Fitting a nanobody to the helical face of a DUF1542 domain

This site, on a DUF1542 domain-containing protein from Streptococcus pseudopneumoniae, posed a problem of mixed chemistry. Its largely helical surface set alanines and glycines, which offer little to grip, among charged side chains that are costly to strip of water. A binder had to cover the former while satisfying the latter. All structures here were modelled, and every binding effect is a prediction drawn from them.

Target sequence: RDAQQGGERAIQNVGQTGVAKPTAQHALEDAAQRKRDAIDQDKGLIDTEKQAAKEKVNEALEAAKRTLQDATNEDGIRDAQQGGERAIQNVGQTGVAKPTAQ

Starting nanobody: QVQLQESGGGLVQAGGSLRLSCAASGNIRSILYSGWYRQAPGKERELVASITRRGSTNYADSVKGRFTISRDNAKNTVYLQMNSLKPEDTAVYYCAALIAVPPDDGEDGYDFGYYWGQGTQVTVSS

The predicted pose of the binder on its target:
């Protein structure tokens, strides 16, 4: 379920130009919603882990949206969308919250 | 592997200043976005300040005029200068960053991640 989402985003959009910011923002918001839904359905997570992972999804979404608003060209829009979608997809892949570097 | 390391936290009297640093290490292509978040006991984590690759900044209303975020791209480091500190600024401060890394698997483009540090405690006494 989650692996298919990641592959589609990264590959399908690399060669496309002209993606507008509203379209990229909608894609990011959709990716975040699908990821939050997947987190809620993940039987390997307890409620506190689900909440922590969803907070990280929302924070990744906000970071991506601010990066998108900062973009001044098609490369910047693509980086914001692809980077945001990948960051969202990668949230909470373990069942235990030990996410930070030592 | 990318790691974020915060430093600069500690105990300070109200009205004082601290400067937090967040150094990113590892195989990093670019930092697209960096932010400082804080979480006090019993409260939700909140964005304090953020800065984009091009230097656009954003601040929580509660810290505007007192805190300044900046970045040093040569050092892959993000700073939070905190002035006029108040007891309500007491929290664990976390840095986070949206980072592009070189892909290992030969795919076109970049791999991306949103990374978090361990957090550093800031305590402001009255």
């Amino acid at each position: 379920r989650d692996a298919q989402q990641g592959g589609e985003r990264a590959i399908q959009n690399v060669g496309q130009t002209g993606v507008a910011k509203p379209t990229a923002q909608h894609a990011l918001e959709d990716a975040a919603q699908r990821k939050r839904d997947a987190i809620d359905q993940d039987k390997g997570l307890i409620d506190t882990e689900k909440q922590a992972a969803k907070e990280k999804v929302n924070e990744a979404l906000e970071a991506a949206k601010r990066t998108l608003q900062d973009a001044t060209n098609e490369d910047g829009i693509r980086d914001a969308q692809q980077g945001g979608e990948r960051a969202i997809q990668n949230v909470g892949q373990t069942g235990v919250a030990k996410p930070t570097a030592q | 592997q990318v790691q974020l390391q915060e430093s600069g936290g500690g105990l300070v009297q109200a009205g004082g200043s601290l400067r937090l640093s967040c150094a990113a290490s590892g195989n990093i292509r670019s930092i697209l976005y960096s932010g400082w978040y804080r979480q006090a006991p019993g409260k939700e984590r909140e964005l304090v300040a953020s800065i984009t690759r091009r230097g656009s900044t954003n601040y929580a209303d509660s810290v505007k005029g007192r805190f300044t975020i900046s970045r040093d791209n040569a050092k892959n480091t993000v700073y939070l200068q905190m002035n006029s500190l108040k007891p309500e600024d007491t929290a664990v401060y976390y840095c986070a960053a949206l980072i592009a890394v070189p892909p290992d698997d030969g795919e076109d483009g970049y791999d991306f991640g949103y990374y978090w540090g361990q957090g550093t405690q800031v305590t402001v006494s009255s």

Numbering runs sequentially along each chain, with no antibody scheme. Every swap was in the nanobody and was made on the current lead, initially the starting design.

Round 1. Y33F, S50H and F112Y were made together. Y33 in CDR1 lay against the target's A63 and R66, S50 in CDR2 grazed R66, and F112 in CDR3 covered the target's Q82, G83 and R86. Relative to the current lead, the swaps weakened the predicted interaction. Both aromatics kept their partners, H50 leaned on R66, and Y112 gained a backbone hydrogen bond to the target's N90. But the pose shifted, costing the binder's R54 its backbone bond to target D70 and its N58 the packing against R66, which may have outweighed the gains.

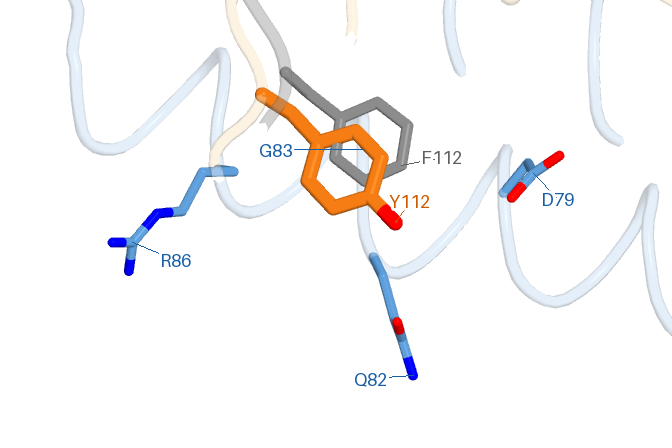
F112Y near the target's D79, Q82, G83 and R86, with the old side chain gray, the new one orange and target residues blue. The close-ups each come from a single predicted structure, whose polar contacts are dashed; a bond that most other predictions lack is treated as absent in the text.

Round 2. T52E and D111E changed two polar contacts: T52 in CDR2 hydrogen-bonded to the target's D70, and D111 in CDR3 formed a salt bridge with its R86. With these swaps, the binder was predicted to bind far worse, and could not be placed reliably. A carboxylate facing D70 would plausibly be repelled, though D111E may have contributed.

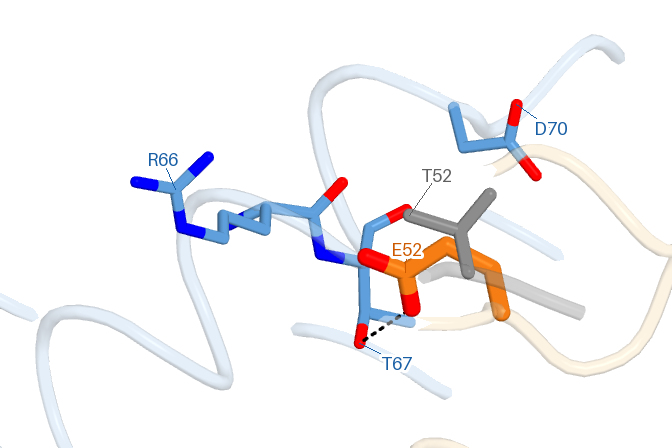
T52E beside the target's R66, T67 and D70.

Round 3. Y33F was paired with Y114N in CDR3. The two tyrosines met at the target's A63, with Y33 also reaching its R66 and Y114 its E59 and A60. The pair pushed predicted binding sharply downward and left the pose uncertain. A short amide probably covered the alanines poorly, but the swaps were not separated.

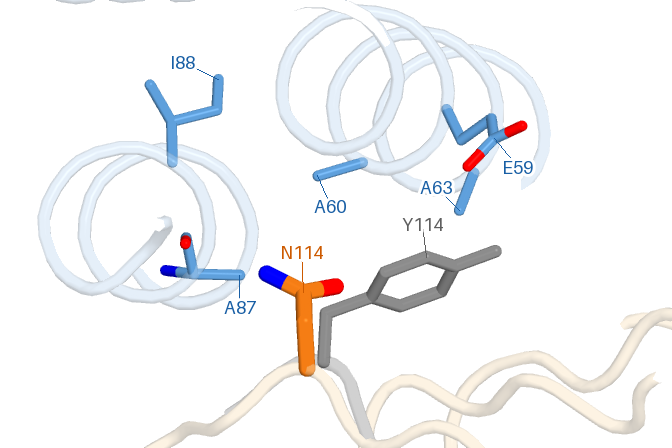
Y114N laid onto the earlier pose, with the target's E59, A60, A63, A87 and I88.

Round 4. R54F came with Y114E. R54 in CDR2 rested on the target's D70 and T72, with a backbone bond to D70, while Y114 covered the target's E59, A60 and A63. The computed interaction became much weaker, with no dependable pose. Losing a positive charge near D70 and adding a negative one near E59 could each have hurt.

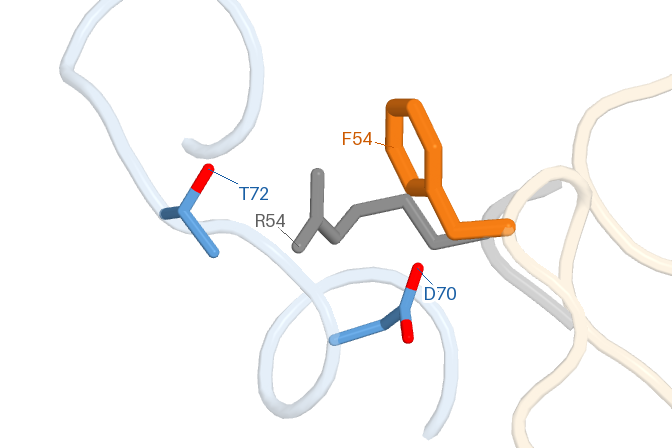
R54F laid onto the earlier pose, with the target's D70 and T72.

Round 5. L32Y and F112L were combined. L32 in CDR1 only brushed the target's T67 and D79, whereas F112 spanned its Q82, G83 and R86. This variant was expected to bind worse. In a shifted pose, the binder's Y32 and L98 met T67, and its Y32 and Y110 hydrogen-bonded to D79. L112 retained only G83, suggesting that the new contacts did not make up for the missing ring.

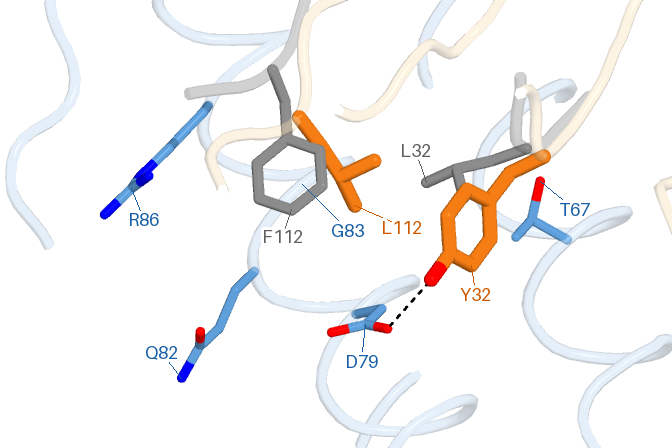
F112L and L32Y with the target's T67, D79, Q82, G83 and R86.

Round 6. T52Y alone replaced the threonine that sat against the target's D70 and hydrogen-bonded to it. It drove predicted binding far downward, and no convincing complex emerged. Tyrosine also has a hydroxyl, but on a long, rigid side chain, so this position probably needed a small donor.

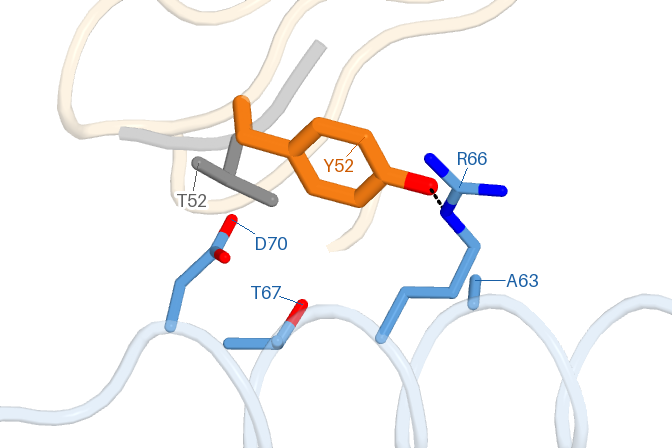
T52Y with the target's A63, R66, T67 and D70.

Round 7. Y33K exchanged the ring lying on the target's A63 and R66 for a lysine. Against the current lead, the modelled interaction was far weaker and the placement unreliable. The swap likely gave up a flat packing surface while bringing a positive charge close to R66.

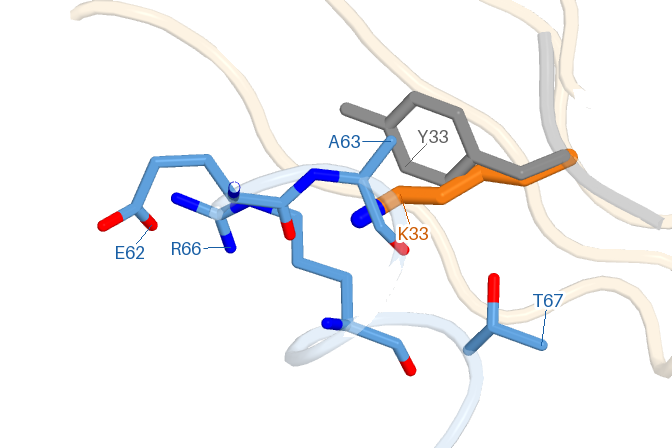
Y33K laid onto the earlier pose, with the target's E62, A63, R66 and T67.

Round 8. L32T, R53K and F112L were tried together. L32 skimmed the target's T67 and D79, R53 in CDR2 formed a salt bridge with D79, and F112 covered the target's Q82, G83 and R86. So altered, the binder was predicted to bind much worse and found no trustworthy pose. Lysine kept the charge but lacked arginine's reach, and the other residues shrank too, so the cause could not be assigned.

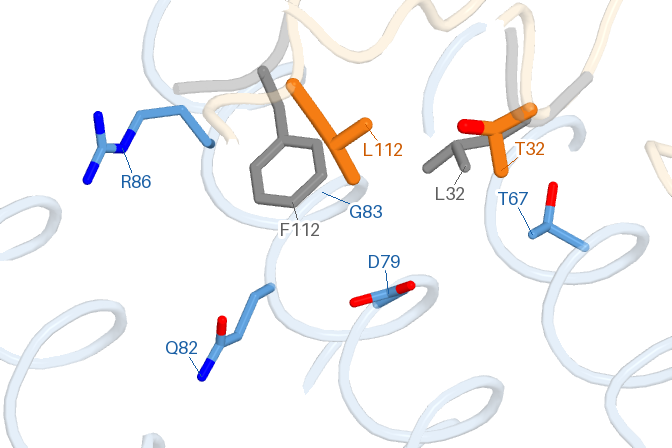
F112L and L32T laid onto the earlier pose, with the target's T67, D79, Q82, G83 and R86.

Round 9. Y33W, N58G and Y110V touched all three CDRs. Y33 lay on the target's A63 and R66, N58 hydrogen-bonded to R66, and Y110 grazed the target's D79. Expected binding fell steeply, and the docking was unresolved. Extra bulk at 33 and the missing amide at 58 may both have disturbed the fit around R66.

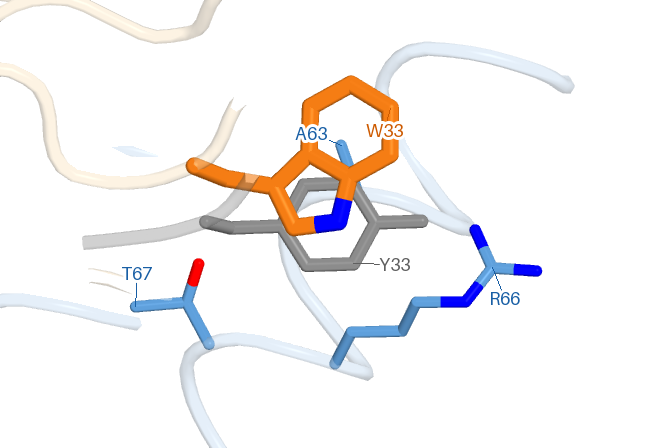
Y33W with the target's A63, R66 and T67.

Round 10. Y114S alone removed the ring that covered the target's E59, A60 and A63. The predicted interaction was far weaker than the current lead's, without a reliable pose. Serine was probably too small and polar to shield the alanine methyl groups.

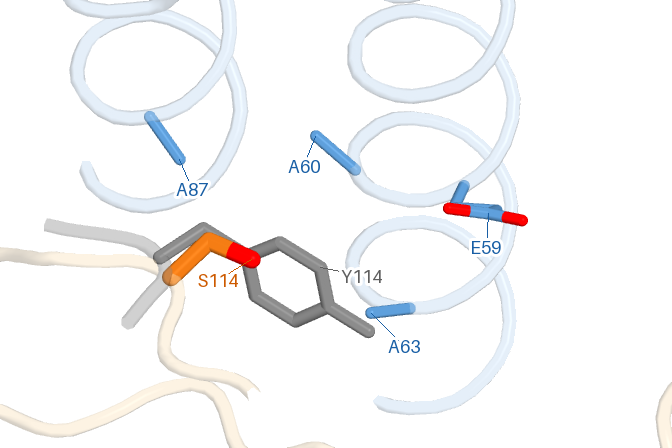
Y114S with the target's E59, A60, A63 and A87.

Round 11. G113F and Y114L changed neighbors in CDR3. G113 had only a glancing contact with the target's A87, and Y114 covered its E59, A60 and A63. With both swaps, the binder was predicted to bind far better, and this became the current lead. The pose shifted, F113 settled against the target's N90, and the binder's D111 gained a hydrogen bond to that residue. L114 still covered E59 and A60. Plausibly leucine preserved enough nonpolar cover while phenylalanine extended the interface, though neither was tested alone.

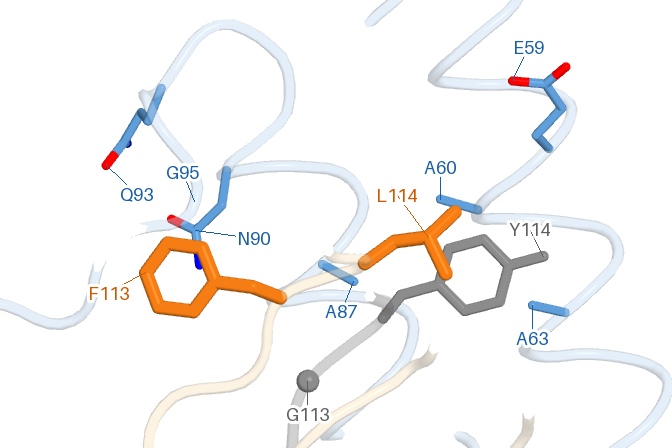
Y114L and G113F with the target's E59, A60, A63, A87, N90, Q93 and G95.

Round 12. N58K was combined with F113G. In the current lead, N58 leaned on the target's R66 and F113 on its N90. The pair sent predicted binding sharply downward and left no credible pose. Removing the ring from N90 was a likely cause, although the lysine near R66 confounded the comparison.

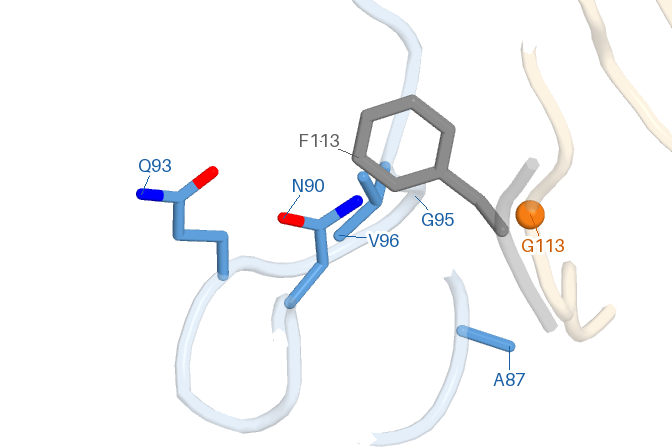
F113G with the target's A87, N90, Q93, G95 and V96.

Round 13. L32Q and F113L altered a light contact with the target's T67 and D79 and the ring against its N90, respectively. The modelled interaction was much weaker. In a shifted pose, Q32 met T67, L113 reached the target's N90 and T94, and the binder's Y110 made a backbone bond to target R86. However, the binder's D111 lost its hydrogen bond to N90. Leucine may have supported that arrangement less well than a flat ring, but L32Q could share the blame.

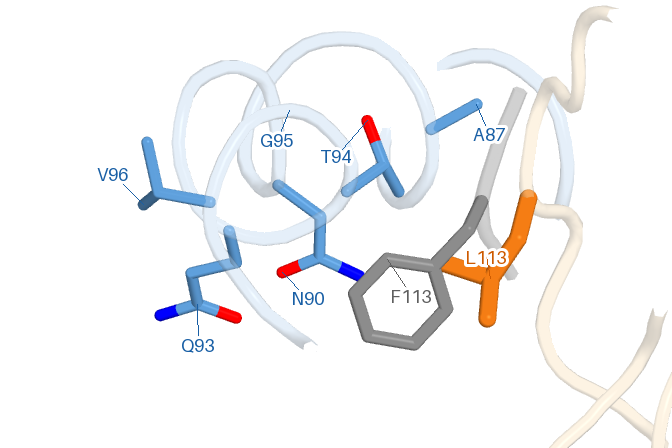
F113L with the target's A87, N90, Q93, T94, G95 and V96.

Round 14. Y110V alone changed a CDR3 residue that by then had no steady contact with the target. The variant was expected to bind better and became the current lead. Valine made no steady contact either, but the binder's L32 now rested on target D79 and its R53 formed a salt bridge there. The effect was presumably indirect, perhaps through leaving those residues more room.

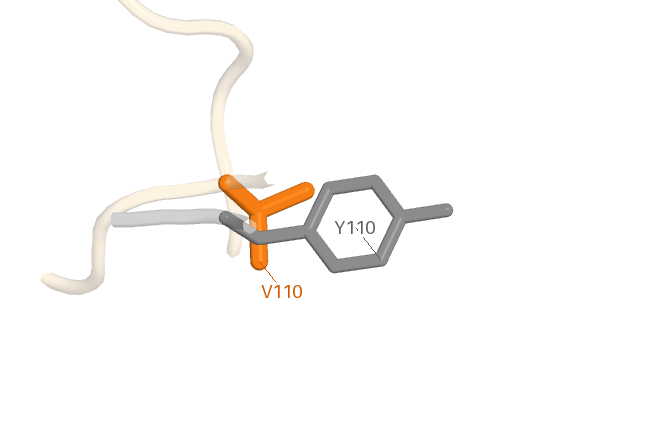
Y110V, with no target residue close enough to be drawn.

Round 15. A100R put a long cation at another CDR3 position without a steady target contact. It pushed computed binding far downward. R100 formed a salt bridge with the target's D79, but the pose shifted and the binder's L32 and R53 lost that same partner. The binder's F112 also left target Q82, while its Y115 reached target G95. The new bridge seemed to displace existing contacts rather than add to them.

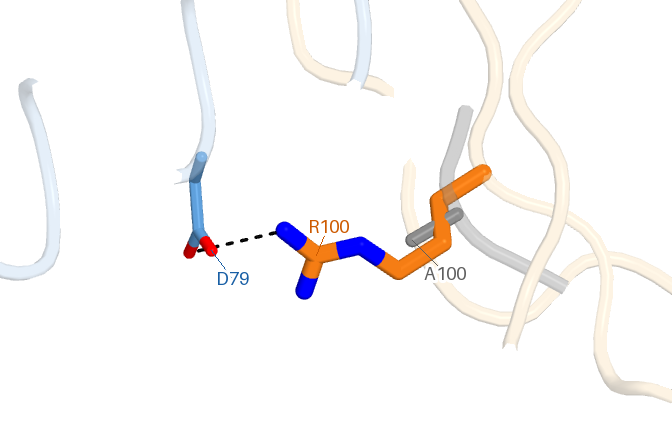
A100R with the target's D79.

Round 16. L114N replaced the leucine on the target's E59 and A60 with an amide of similar size. Relative to the current lead, the predicted interaction was far weaker and the pose indeterminate. Since bulk changed little, this pointed to a need for nonpolar surface, consistent with the serine, asparagine and glutamate variants seen earlier.

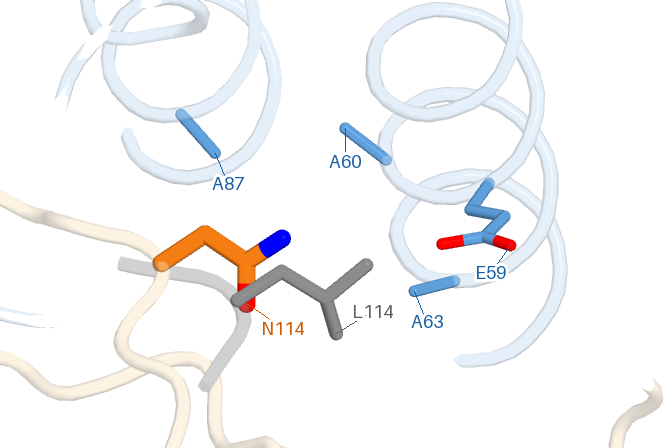
L114N with the target's E59, A60, A63 and A87.

Round 17. L32V and L98I introduced beta-branched side chains. L32 lay on the target's T67 and D79, while L98 in CDR3 lightly touched its A64, T67, G83 and A87. With these swaps, the binder was predicted to bind far worse. I98 pressed on the target's A63 and A87, but V32 merely grazed T67. The pose shifted, parting the binder's R54 from target T72 and its N58 from target R66, so the changed shapes may have unseated CDR2.

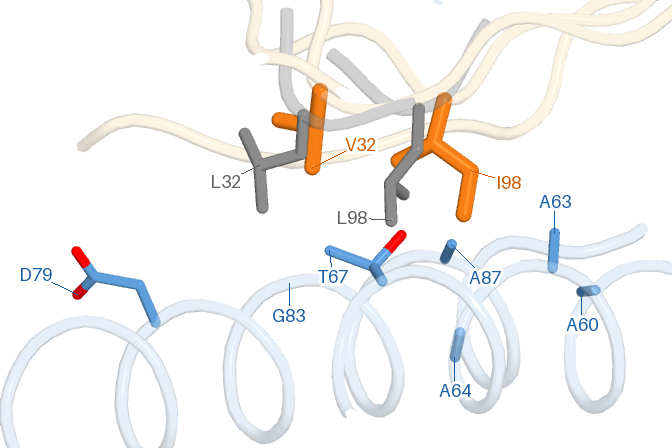
L98I and L32V with the target's A60, A63, A64, T67, D79, G83 and A87.

Round 18. T57V, N58K and F112W were made together. T57 in CDR2 had no steady contact, N58 leaned on the target's R66, and F112 covered the target's Q82, G83 and R86, with a backbone bond to its N90. The swaps moved predicted binding upward, giving a new lead. In a shifted pose, W112 kept the N90 bond and spread over the target's T67, D79, A80, G83, G84 and A87. V57 and K58 only skimmed R66, but the binder's S50 and S56 hydrogen-bonded to it, and its L98 met target A63. The binder's L32 and R53 lost D79. The broad indole probably suited this floor of small residues, though its contribution was not isolated.

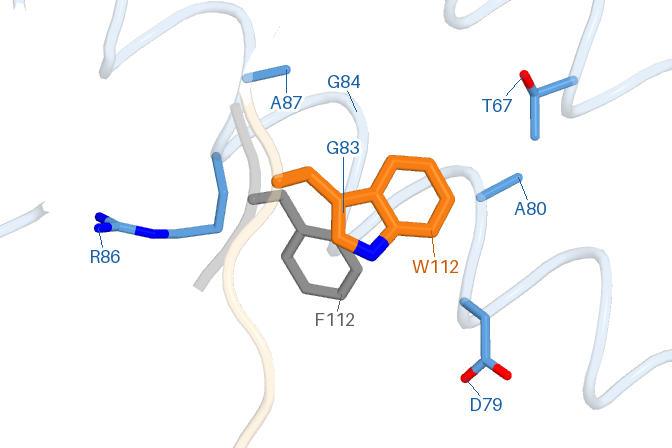
F112W with the target's T67, D79, A80, G83, G84, R86 and A87.

That design was the best overall. It carried T57V, N58K, Y110V, F112W, G113F and Y114L, had a confidently modelled interface, and was predicted to bind far better than the start.

Final nanobody: QVQLQESGGGLVQAGGSLRLSCAASGNIRSILYSGWYRQAPGKERELVASITRRGSVKYADSVKGRFTISRDNAKNTVYLQMNSLKPEDTAVYYCAALIAVPPDDGEDGVDWFLYWGQGTQVTVSS

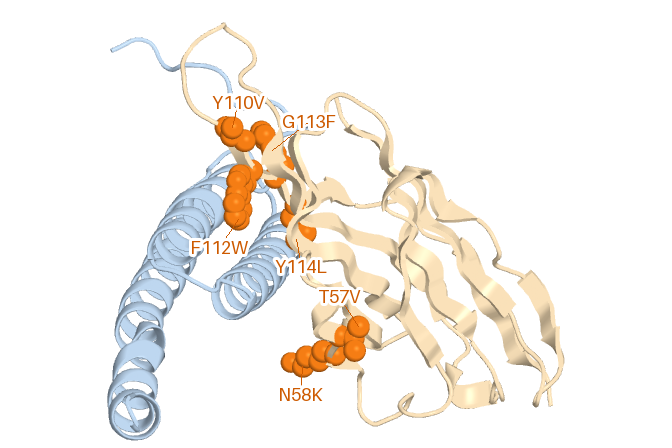
The final complex, with the target pale blue, the binder pale orange and side chains that differ from the start as orange spheres.

For this target, the predictions favored a hydrophobic run in the binder's CDR3: a broad aromatic at 112 over the target's glycines and alanines, a ring at 113 against its N90, G95 and V96, and a nonpolar residue at 114 on its E59 and A60. Next to these, the binder's D111 paired with target R86 and N90, and valine was preferred to tyrosine at 110.

The favored designs also kept the binder's Y33 on target A63 and R66, and its small T52 and its R54 at target D70. In the final model, CDR2 serines bonded to R66, while the framework's Y37, R45 and W116 gathered around target E59. The predictions argued against polar residues at binder position 114, lysine at 33, bulk at 52 and arginine at 100, and less directly against shrinking 112 or 113 or placing acids opposite the target's E59 and D70.